The target is Death on curing protein.

Target sequence: MSIWRWVDQHSLILLNDESLAEHGGASGLCDEGLLQSALARPRHLVAYGEPDLAELAAAYGIGIAKNHPFVDGNRRAAFLAVGLFLALNGWRLNVAQAEATLVMFDVAASTIDEEGFAAWIREHLKQR

Starting nanobody (numbered sequentially, like the target): QVQLQESGGGLVAAGGSLRLSCAASGNDQSIQGGGWYRQAPGKERELVASINYQDSTDYADSVKGRFTISRDNAKNTVYLAMASLKPEDTAVYYCAAIIIGRVLPRLPKEEEYDYWGQGTQVTVSS

Predicted starting complex, target first:
């Protein structure tokens, strides 16, 4: 059995569609291959190292924010992927929504790197 | 500032029991991994027991069946229940925890703990 529980592509697409229905924007993918690539990257990190929970969550967020696989809502989709990965593994972010919004702007703008984003996640983890 | 505070040590007769507690304070985060180490005079510090966030545990062979590590997430506390104590268990016992560190689905290695307590003496008289 896998040590980590991974984000399922279909689950993320459904969550993004629900988010778009609530917040606005066009549904769908620009490029399924870019989504698959973003979702595969955390598993590749395990193949070549021993990433922790926060590093894997950060890889999901950075990968989606940079690959831009959806028509709309990629910043929110990146955050949803982080949250889903943490929840699947028994954790959640313990942070106010306003602070989460600000960090995701930094992720999208590349003003925080993947290591910095992992450190931020690590500082805000709470076991469910 | 995160601090680990051990309690529950002391003098006990052989065959007796003690329960050590290690409470984390100064942070709102869960203990992500915990361990108990001990150091007897003239010896290197050795692992006694470890526990991860999934409650997987490991024990030194010398304490298996006698010691039980556990944790209480709500109290941010790790415990070591020690039964059938022997004079050979006499040592300073140190609590170690991962609080703002790496969450891994395996048991922590000694070098991965980010906080250590100051130690509590356990003395088992013969």
């Amino acid at each position: 059995m896998s040590i980590w529980r991974w984000v399922d592509q279909h689950s993320l697409i459904l969550l993004n569609d629900e988010s778009l229905a609530e917040h606005g924007g066009a549904s769908g993918l620009c490029d399924e291959g870019l989504l698959q690539s973003a979702l595969a990257r955390p598993r590749h990190l395990v193949a070549y190292g021993e990433p922790d929970l926060a590093e894997l969550a950060a890889a999901y967020g950075i990968g989606i924010a940079k690959n831009h696989p959806f028509v709309d809502g990629n910043r929110r989709a990146a955050f949803l992927a982080v949250g889903l990965f943490l929840a699947l593994n028994g954790w959640r972010l313990n942070v106010a929504q306003a602070e989460a919004t600000l960090v995701m702007f930094d992720v999208a703008a590349s003003t925080i790197d993947e290591e910095g984003f992992a450190a931020w996640i690590r500082e805000h983890l709470k076991q469910r | 500032q995160v601090q680990l505070q051990e309690s529950g040590g002391g003098l006990v007769a052989a065959g007796g029991s003690l329960r050590l507690s290690c409470a984390a304070s100064g942070n709102d985060q869960s203990i992500q991994g915990g361990g108990w180490y001990r150091q007897a005079p003239g010896k290197e510090r050795e692992l006694v027991a470890s526990i991860n966030y999934q409650d997987s545990t490991d024990y030194a062979d010398s304490v298996k069946g006698r010691f039980t590590i556990s944790r209480d997430n709500a109290k941010n506390t790790v415990y070591l229940a020690m039964a059938s104590l022997k004079p050979e268990d006499t040592a300073v016992y140190y609590c170690a925890a991962i609080i703002i560190g790496r969450v891994l689905p395996r048991l922590p290695k000694e070098e991965e703990y980010d906080y250590w307590g100051q130690g509590t003496q356990v003395t088992v008289s013969s």

All structures and binding effects described here come from computation rather than experiment.

## Mutant 1

Y53F/R102K/R106H ranks far lower than the starting design. In the starting complex, Y53 in CDR2 lies against target W91 and Q127, while R102 and R106 in CDR3 form salt bridges to target E55 and E50, respectively. The mutant cannot be placed reliably on the target. Histidine, being mostly neutral, may be a poor partner for E50.

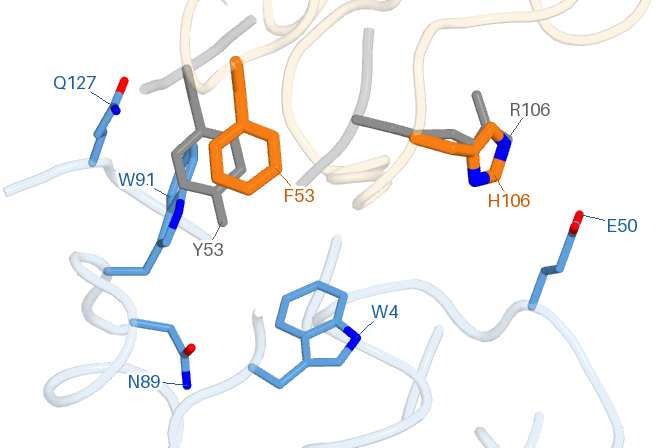
Y53F and R106H near target E50, W91 and Q127, with old side chains gray, new ones orange and target residues blue. Here and below, any dashes link polar atoms that lie close in one sampled model; the text counts only contacts that most of the models share.

## Mutant 2

With V103N/L104R/R106E, the modelled interaction gets much weaker, and no clear binding mode emerges. These CDR3 replacements put a polar amide where V103 meets target L53 and W91, and a charge where L104 rests on target E50 and D52. They also reverse the charge facing E50, which probably introduces repulsion.

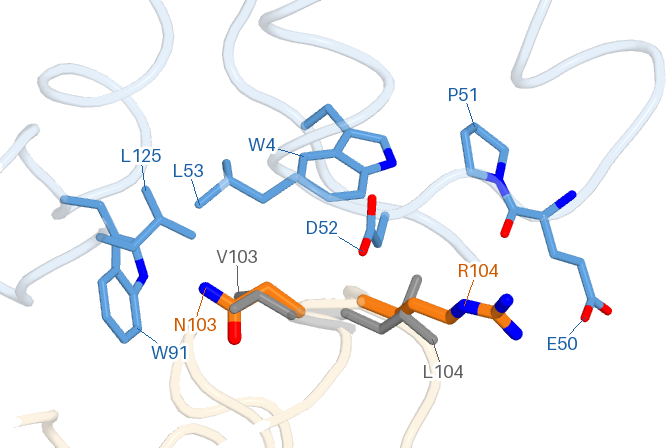
V103N and L104R beside target E50, D52, L53 and W91.

## Mutant 3

S30T/Q32Y/R102I scores far below the starting design. Originally, S30 and Q32 in CDR1 both touch target W91, and S30 hydrogen-bonds to the backbone of target Q127. Larger side chains may crowd this spot, and isoleucine cannot pair with target E55, but the mutant's position is too uncertain to tell what matters.

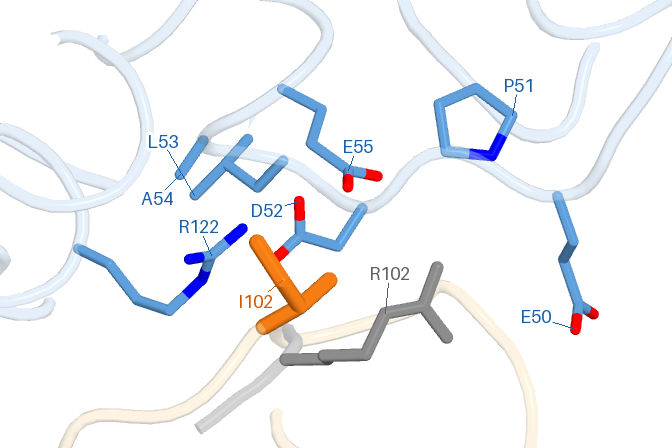
R102I overlaid on the earlier design's pose, near target E50, D52 and E55.

## Mutant 4

Y53D/I100L/R106E is predicted to destabilize the complex severely and gives no dependable structure. Leucine reshapes the CDR3 side chain that rests on target E123. The carboxylates look more damaging, since one replaces a ring against target W91 and the other replaces the positive partner of target E50.

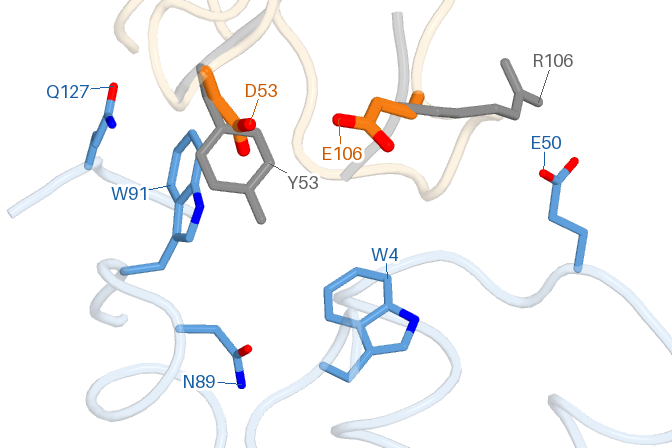
Y53D and R106E superimposed on the earlier pose, near target E50, W91 and Q127.

## Mutant 5

D28N/Q29V/Y53F comes out behind in the prediction. In CDR1, D28 hydrogen-bonds to target N94 and K126 and forms a salt bridge with the latter, whereas N28 only grazes them. V29 loses glutamine's hydrogen bonds to the target backbone at R122 and E123, and binder I100 slips off E123. F53 keeps its contact with target W91 and its backbone bond to Q127. The uncompensated loss of polar contacts plausibly explains the decline.

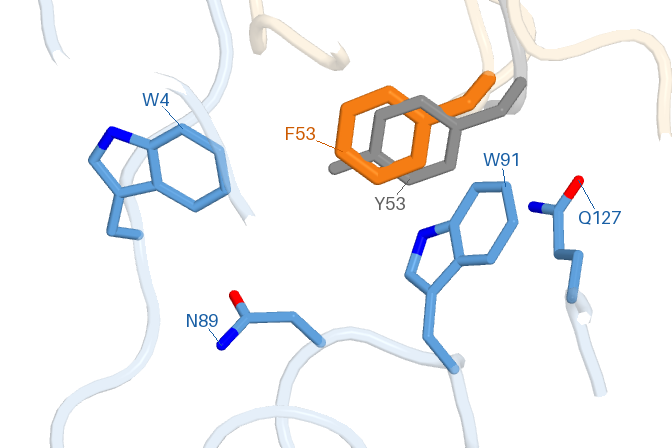
Y53F beside target W91 and Q127.

## Mutant 6

D28L/L104R/R106Y ranks far below the starting design, with no credible docked arrangement. The salt bridges to target K126 and E50 both lose their binder partners. Arginine at 104 might seem suited to the target's acidic E50 and D52, but it does not rescue this combination.

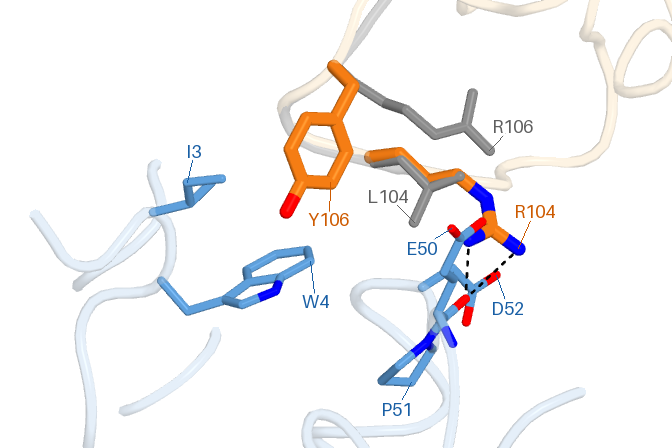
L104R and R106Y near target W4, E50 and D52.

## Mutant 7

The modelled interaction weakens sharply with S30G/R102G/V103H. The glycines remove side chains that contact target W91 and D52 and may loosen both loops. Histidine brings a larger, polar ring to valine's hydrophobic site on target L53 and W91. Where the new residues settle is unresolved.

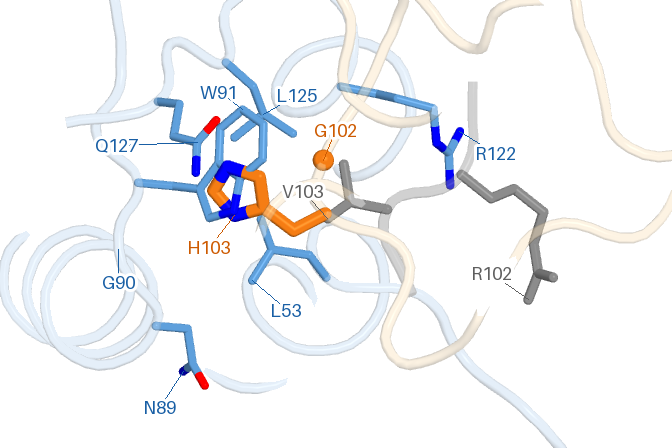
V103H and R102G laid onto the earlier pose, with target L53, W91 and R122.

## Mutant 8

G101S/R102N/R106H falls far behind in the prediction, and its geometry is uncertain. G101 in CDR3 only brushes target D52 and R122, though serine could restrict the loop's shape. Losing both arginines also strips positive charge from a loop facing target E50, D52 and E55, a likely cost.

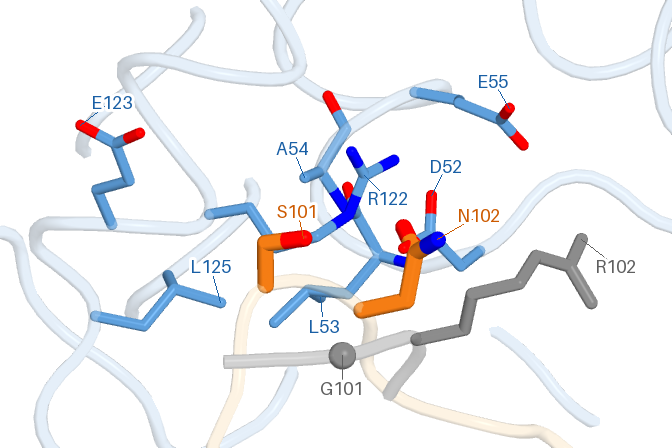
R102N and G101S on the earlier pose, near target D52, E55 and R122.

## Mutant 9

Q29V/S30R/I100Y scores far below the starting design. Valine cannot reproduce the side-chain hydrogen bonds from Q29 to the target backbone, while arginine and tyrosine add bulk near target W91 and E123. Crowding is possible, though there is no trustworthy structure to confirm it.

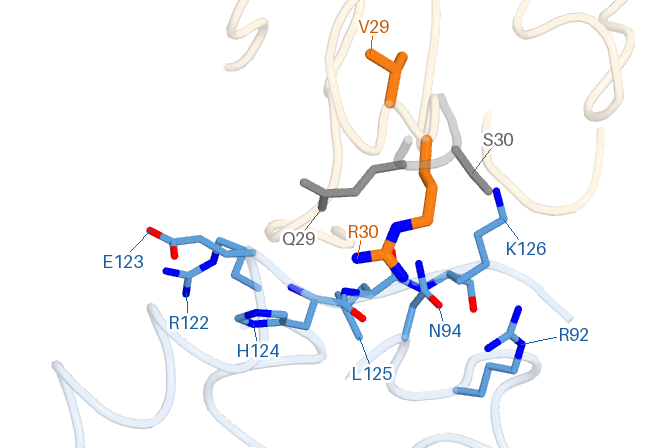
S30R and Q29V overlaid on the earlier pose, alongside target R122 through K126.

## Mutant 10

For Y53F/L104G/R106K, the prediction is a much less stable complex with no settled orientation. Two replacements are conservative, keeping the ring at 53 and the charge at 106. Glycine, however, removes the side chain covering target E50 and D52, making it a reasonable but unproven suspect.

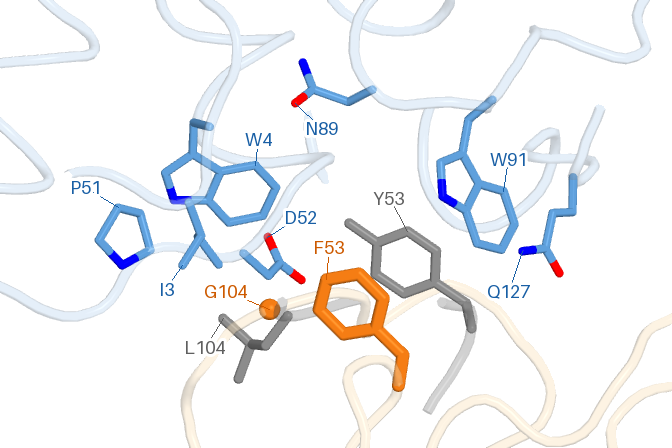
Y53F and L104G with target D52, W91 and Q127.

## Mutant 11

S30G/G101E/R102K ranks much lower than the starting design and cannot be positioned with confidence. G30 lacks the hydroxyl that reaches the backbone of target Q127. Lysine preserves the charge at 102, but glutamate next door may be repelled by target D52 or strain the loop.

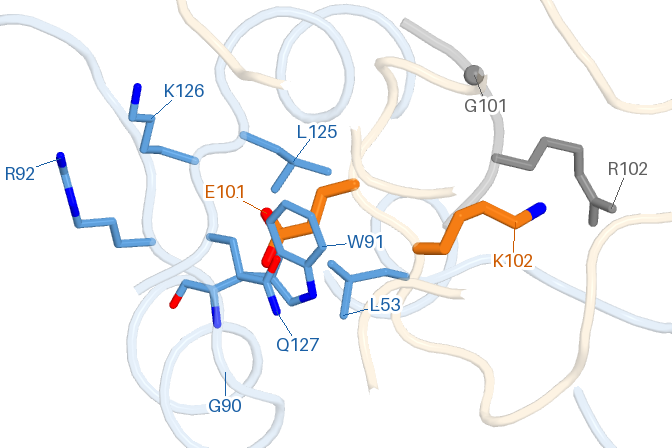
R102K and G101E placed on the earlier pose, with target L53, W91 and L125.

## Mutant 12

D28S/R102N/V103F makes the modelled interaction far weaker. Neither serine nor asparagine can maintain the salt bridges to target K126 and E55, and phenylalanine may be too large for valine's place against target L53 and W91. The new contacts cannot be read reliably.

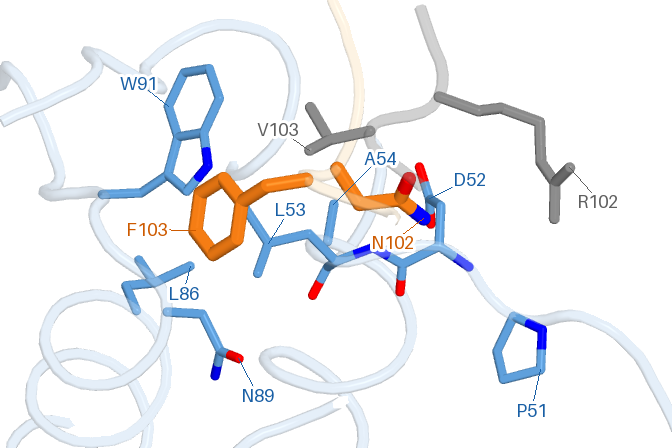
V103F and R102N superimposed on the earlier pose, near target D52, L53 and W91.

## Mutant 13

D28I/Q29N/I100H ranks higher than the starting design and becomes the running best, with all three replacements carried forward. I28 gives up aspartate's contacts, and H100 only skims target R122 and E123. The shorter amide of N29, however, hydrogen-bonds to target N94 and the E123 backbone, lies against N94 and K126, and bonds to K126 through its own backbone. It seems to take over much of the role of D28, although its contribution is not isolated.

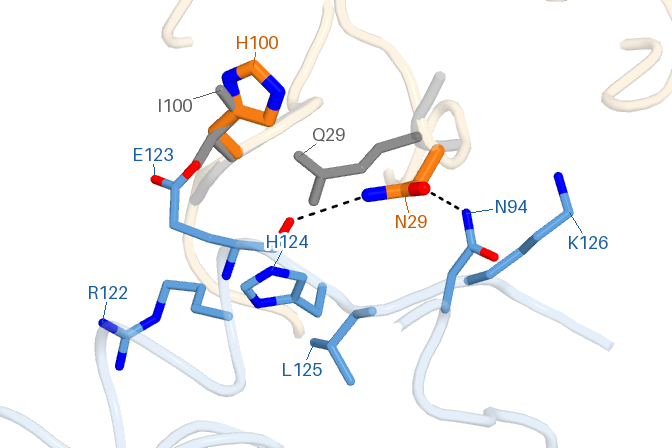
Q29N and I100H near target N94, E123 and K126.

## Mutant 14

S30L/L104W/P105L scores far below the running best. L30 touches target Q127 but loses serine's hydrogen bond to its backbone. In CDR3, W104 stays on target D52 and bonds to the E50 backbone, while L105 adds target S2 to proline's contacts with I3 and W4. Binder N29 exchanges its bonds to target N94, E123 and K126 for one to L125. The disturbance in CDR1 may outweigh the gains, which include links from binder Q54 and K109 to target S2 and E50.

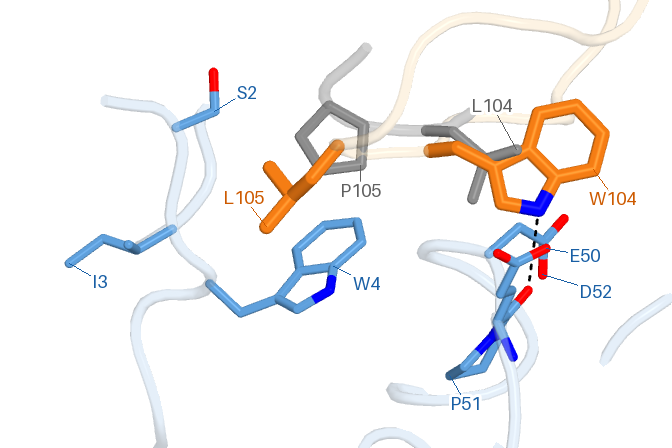
L104W and P105L beside target S2, W4, E50 and D52.

## Mutant 15

S30N/Y53A/R102K comes out ahead in the prediction, and all three replacements join the running best. Where serine bonds only to the backbone of target Q127, N30 also reaches that of L125 and nestles against W91 and K126. A53 still touches target W91 and keeps its backbone bond to Q127, so the ring appears dispensable here. K102 stays on target D52 without arginine's links to E50 and E55, and binder N29 loses its bond to target N94. The closer fit of N30 may more than repay these losses.

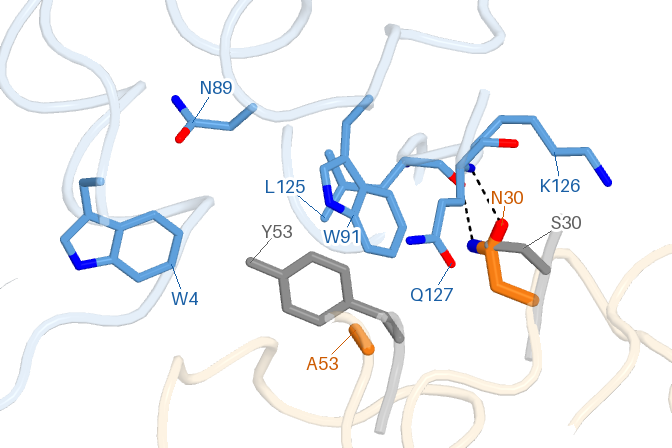
S30N and Y53A with target W91, L125, K126 and Q127.

## Mutant 16

Relative to the running best, N29F/Q54E/L104M is predicted to destabilize the complex greatly. F29 lies on target N94 and K126 without the earlier backbone bond to K126, and binder N30 loses its bond to target L125. Position 54 in CDR2 makes no lasting contact either way, while M104 adds target P51 to leucine's contacts. The likeliest cost is the disrupted hydrogen bonding of CDR1.

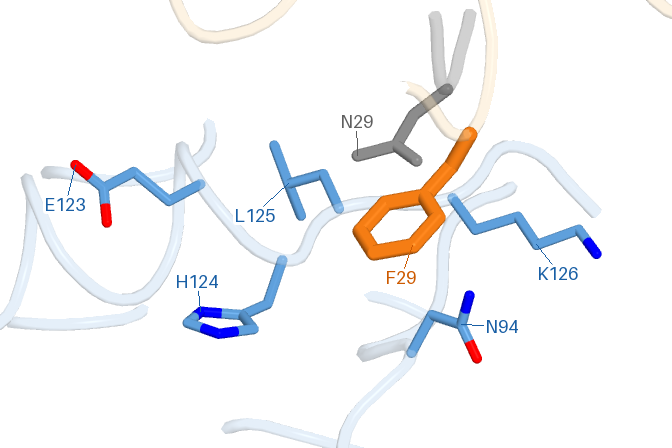
N29F beside target N94 and K126.

## Mutant 17

N30R/A53F/K102R ranks far lower than the running best. R30 keeps the bond to target Q127 but leaves W91, L125 and K126. Binder N29 loses its bond to target K126, and framework residues R71 and N73 lose theirs to target Q127. F53 makes the same contacts as alanine. R102 regains target E50 and E55, albeit near the target's positive R122, and this apparently cannot offset the losses.

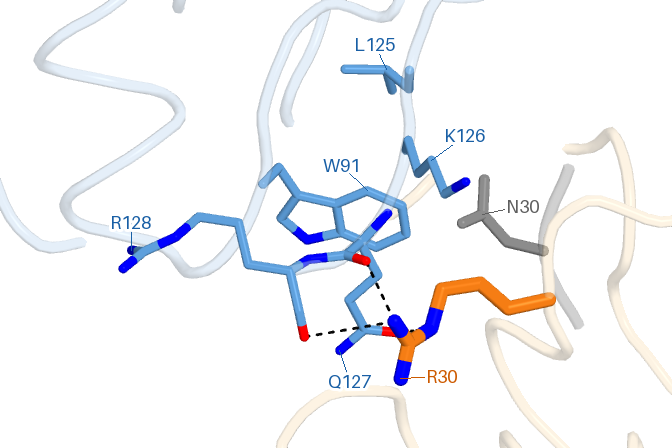
N30R near target W91, L125, K126 and Q127.

## Mutant 18

With N29D/A53S/R106K, the modelled interaction is much weaker than in the running best. D29 and S53 retain their backbone bonds to target K126 and Q127, but serine loses alanine's contact with target W91. K106 keeps the salt bridge to target E50, yet neither it nor binder L104 lies closely against that residue any longer. Reduced packing may contribute, though these modest changes do not fully explain so large a drop.

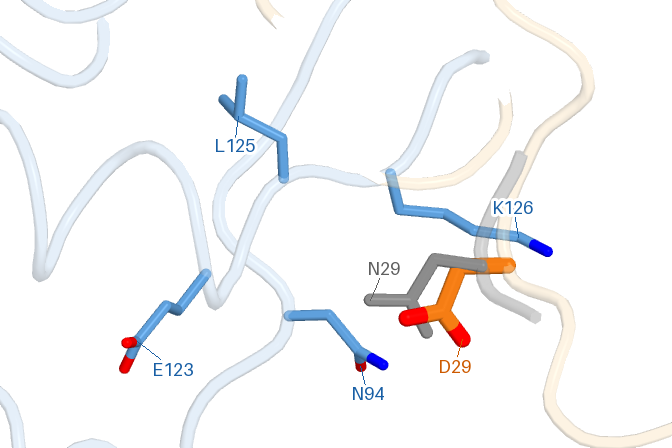
N29D near target N94, E123 and K126.

## What the target wants

The best design overall is mutant 15, which carries D28I/Q29N/S30N/Y53A/I100H/R102K. It ranks far above the starting design and has a confidently predicted interface.

Final sequence: QVQLQESGGGLVAAGGSLRLSCAASGNINNIQGGGWYRQAPGKERELVASINAQDSTDYADSVKGRFTISRDNAKNTVYLAMASLKPEDTAVYYCAAIIHGKVLPRLPKEEEYDYWGQGTQVTVSS

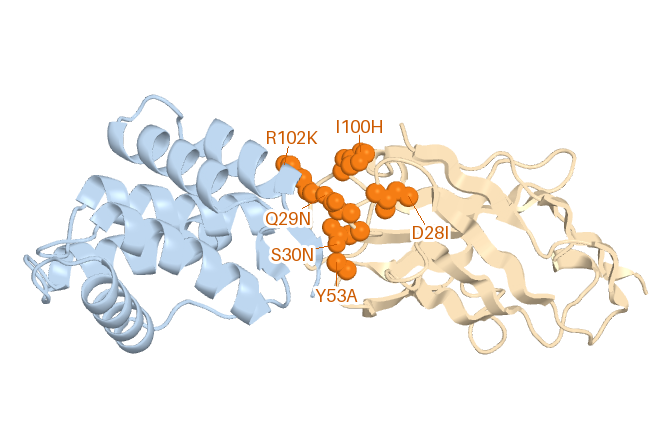
The final complex, with the target pale blue, the binder pale orange and side chains that differ from the start as orange spheres.

Along target L125 to Q127, the predictions favor hydrogen bonds from compact residues: asparagine at binder positions 29 and 30, supported by the backbone of A53 and by framework R71 and N73. Target W91 is covered by binder N30, Q32, A53 and V103, and that small hydrophobic valine also pairs backbone to backbone with target L53. At the target's acidic E50 and D52, the favored CDR3 combines positive charge with packing through K102, L104 and R106, while P105 rests on target W4. Binder positions 28 and 100 appear to need little direct contact.

The predictions disfavor combinations that put large hydrophobic residues at 29 or 30, arginine at 30, polar or large residues at 103, or substitutes for L104 and R106. Because replacements always come in groups, these preferences remain inferences. Salt bridges alone are a poor guide, since the best design gives up those to target K126 and E55 and still comes out ahead in the prediction.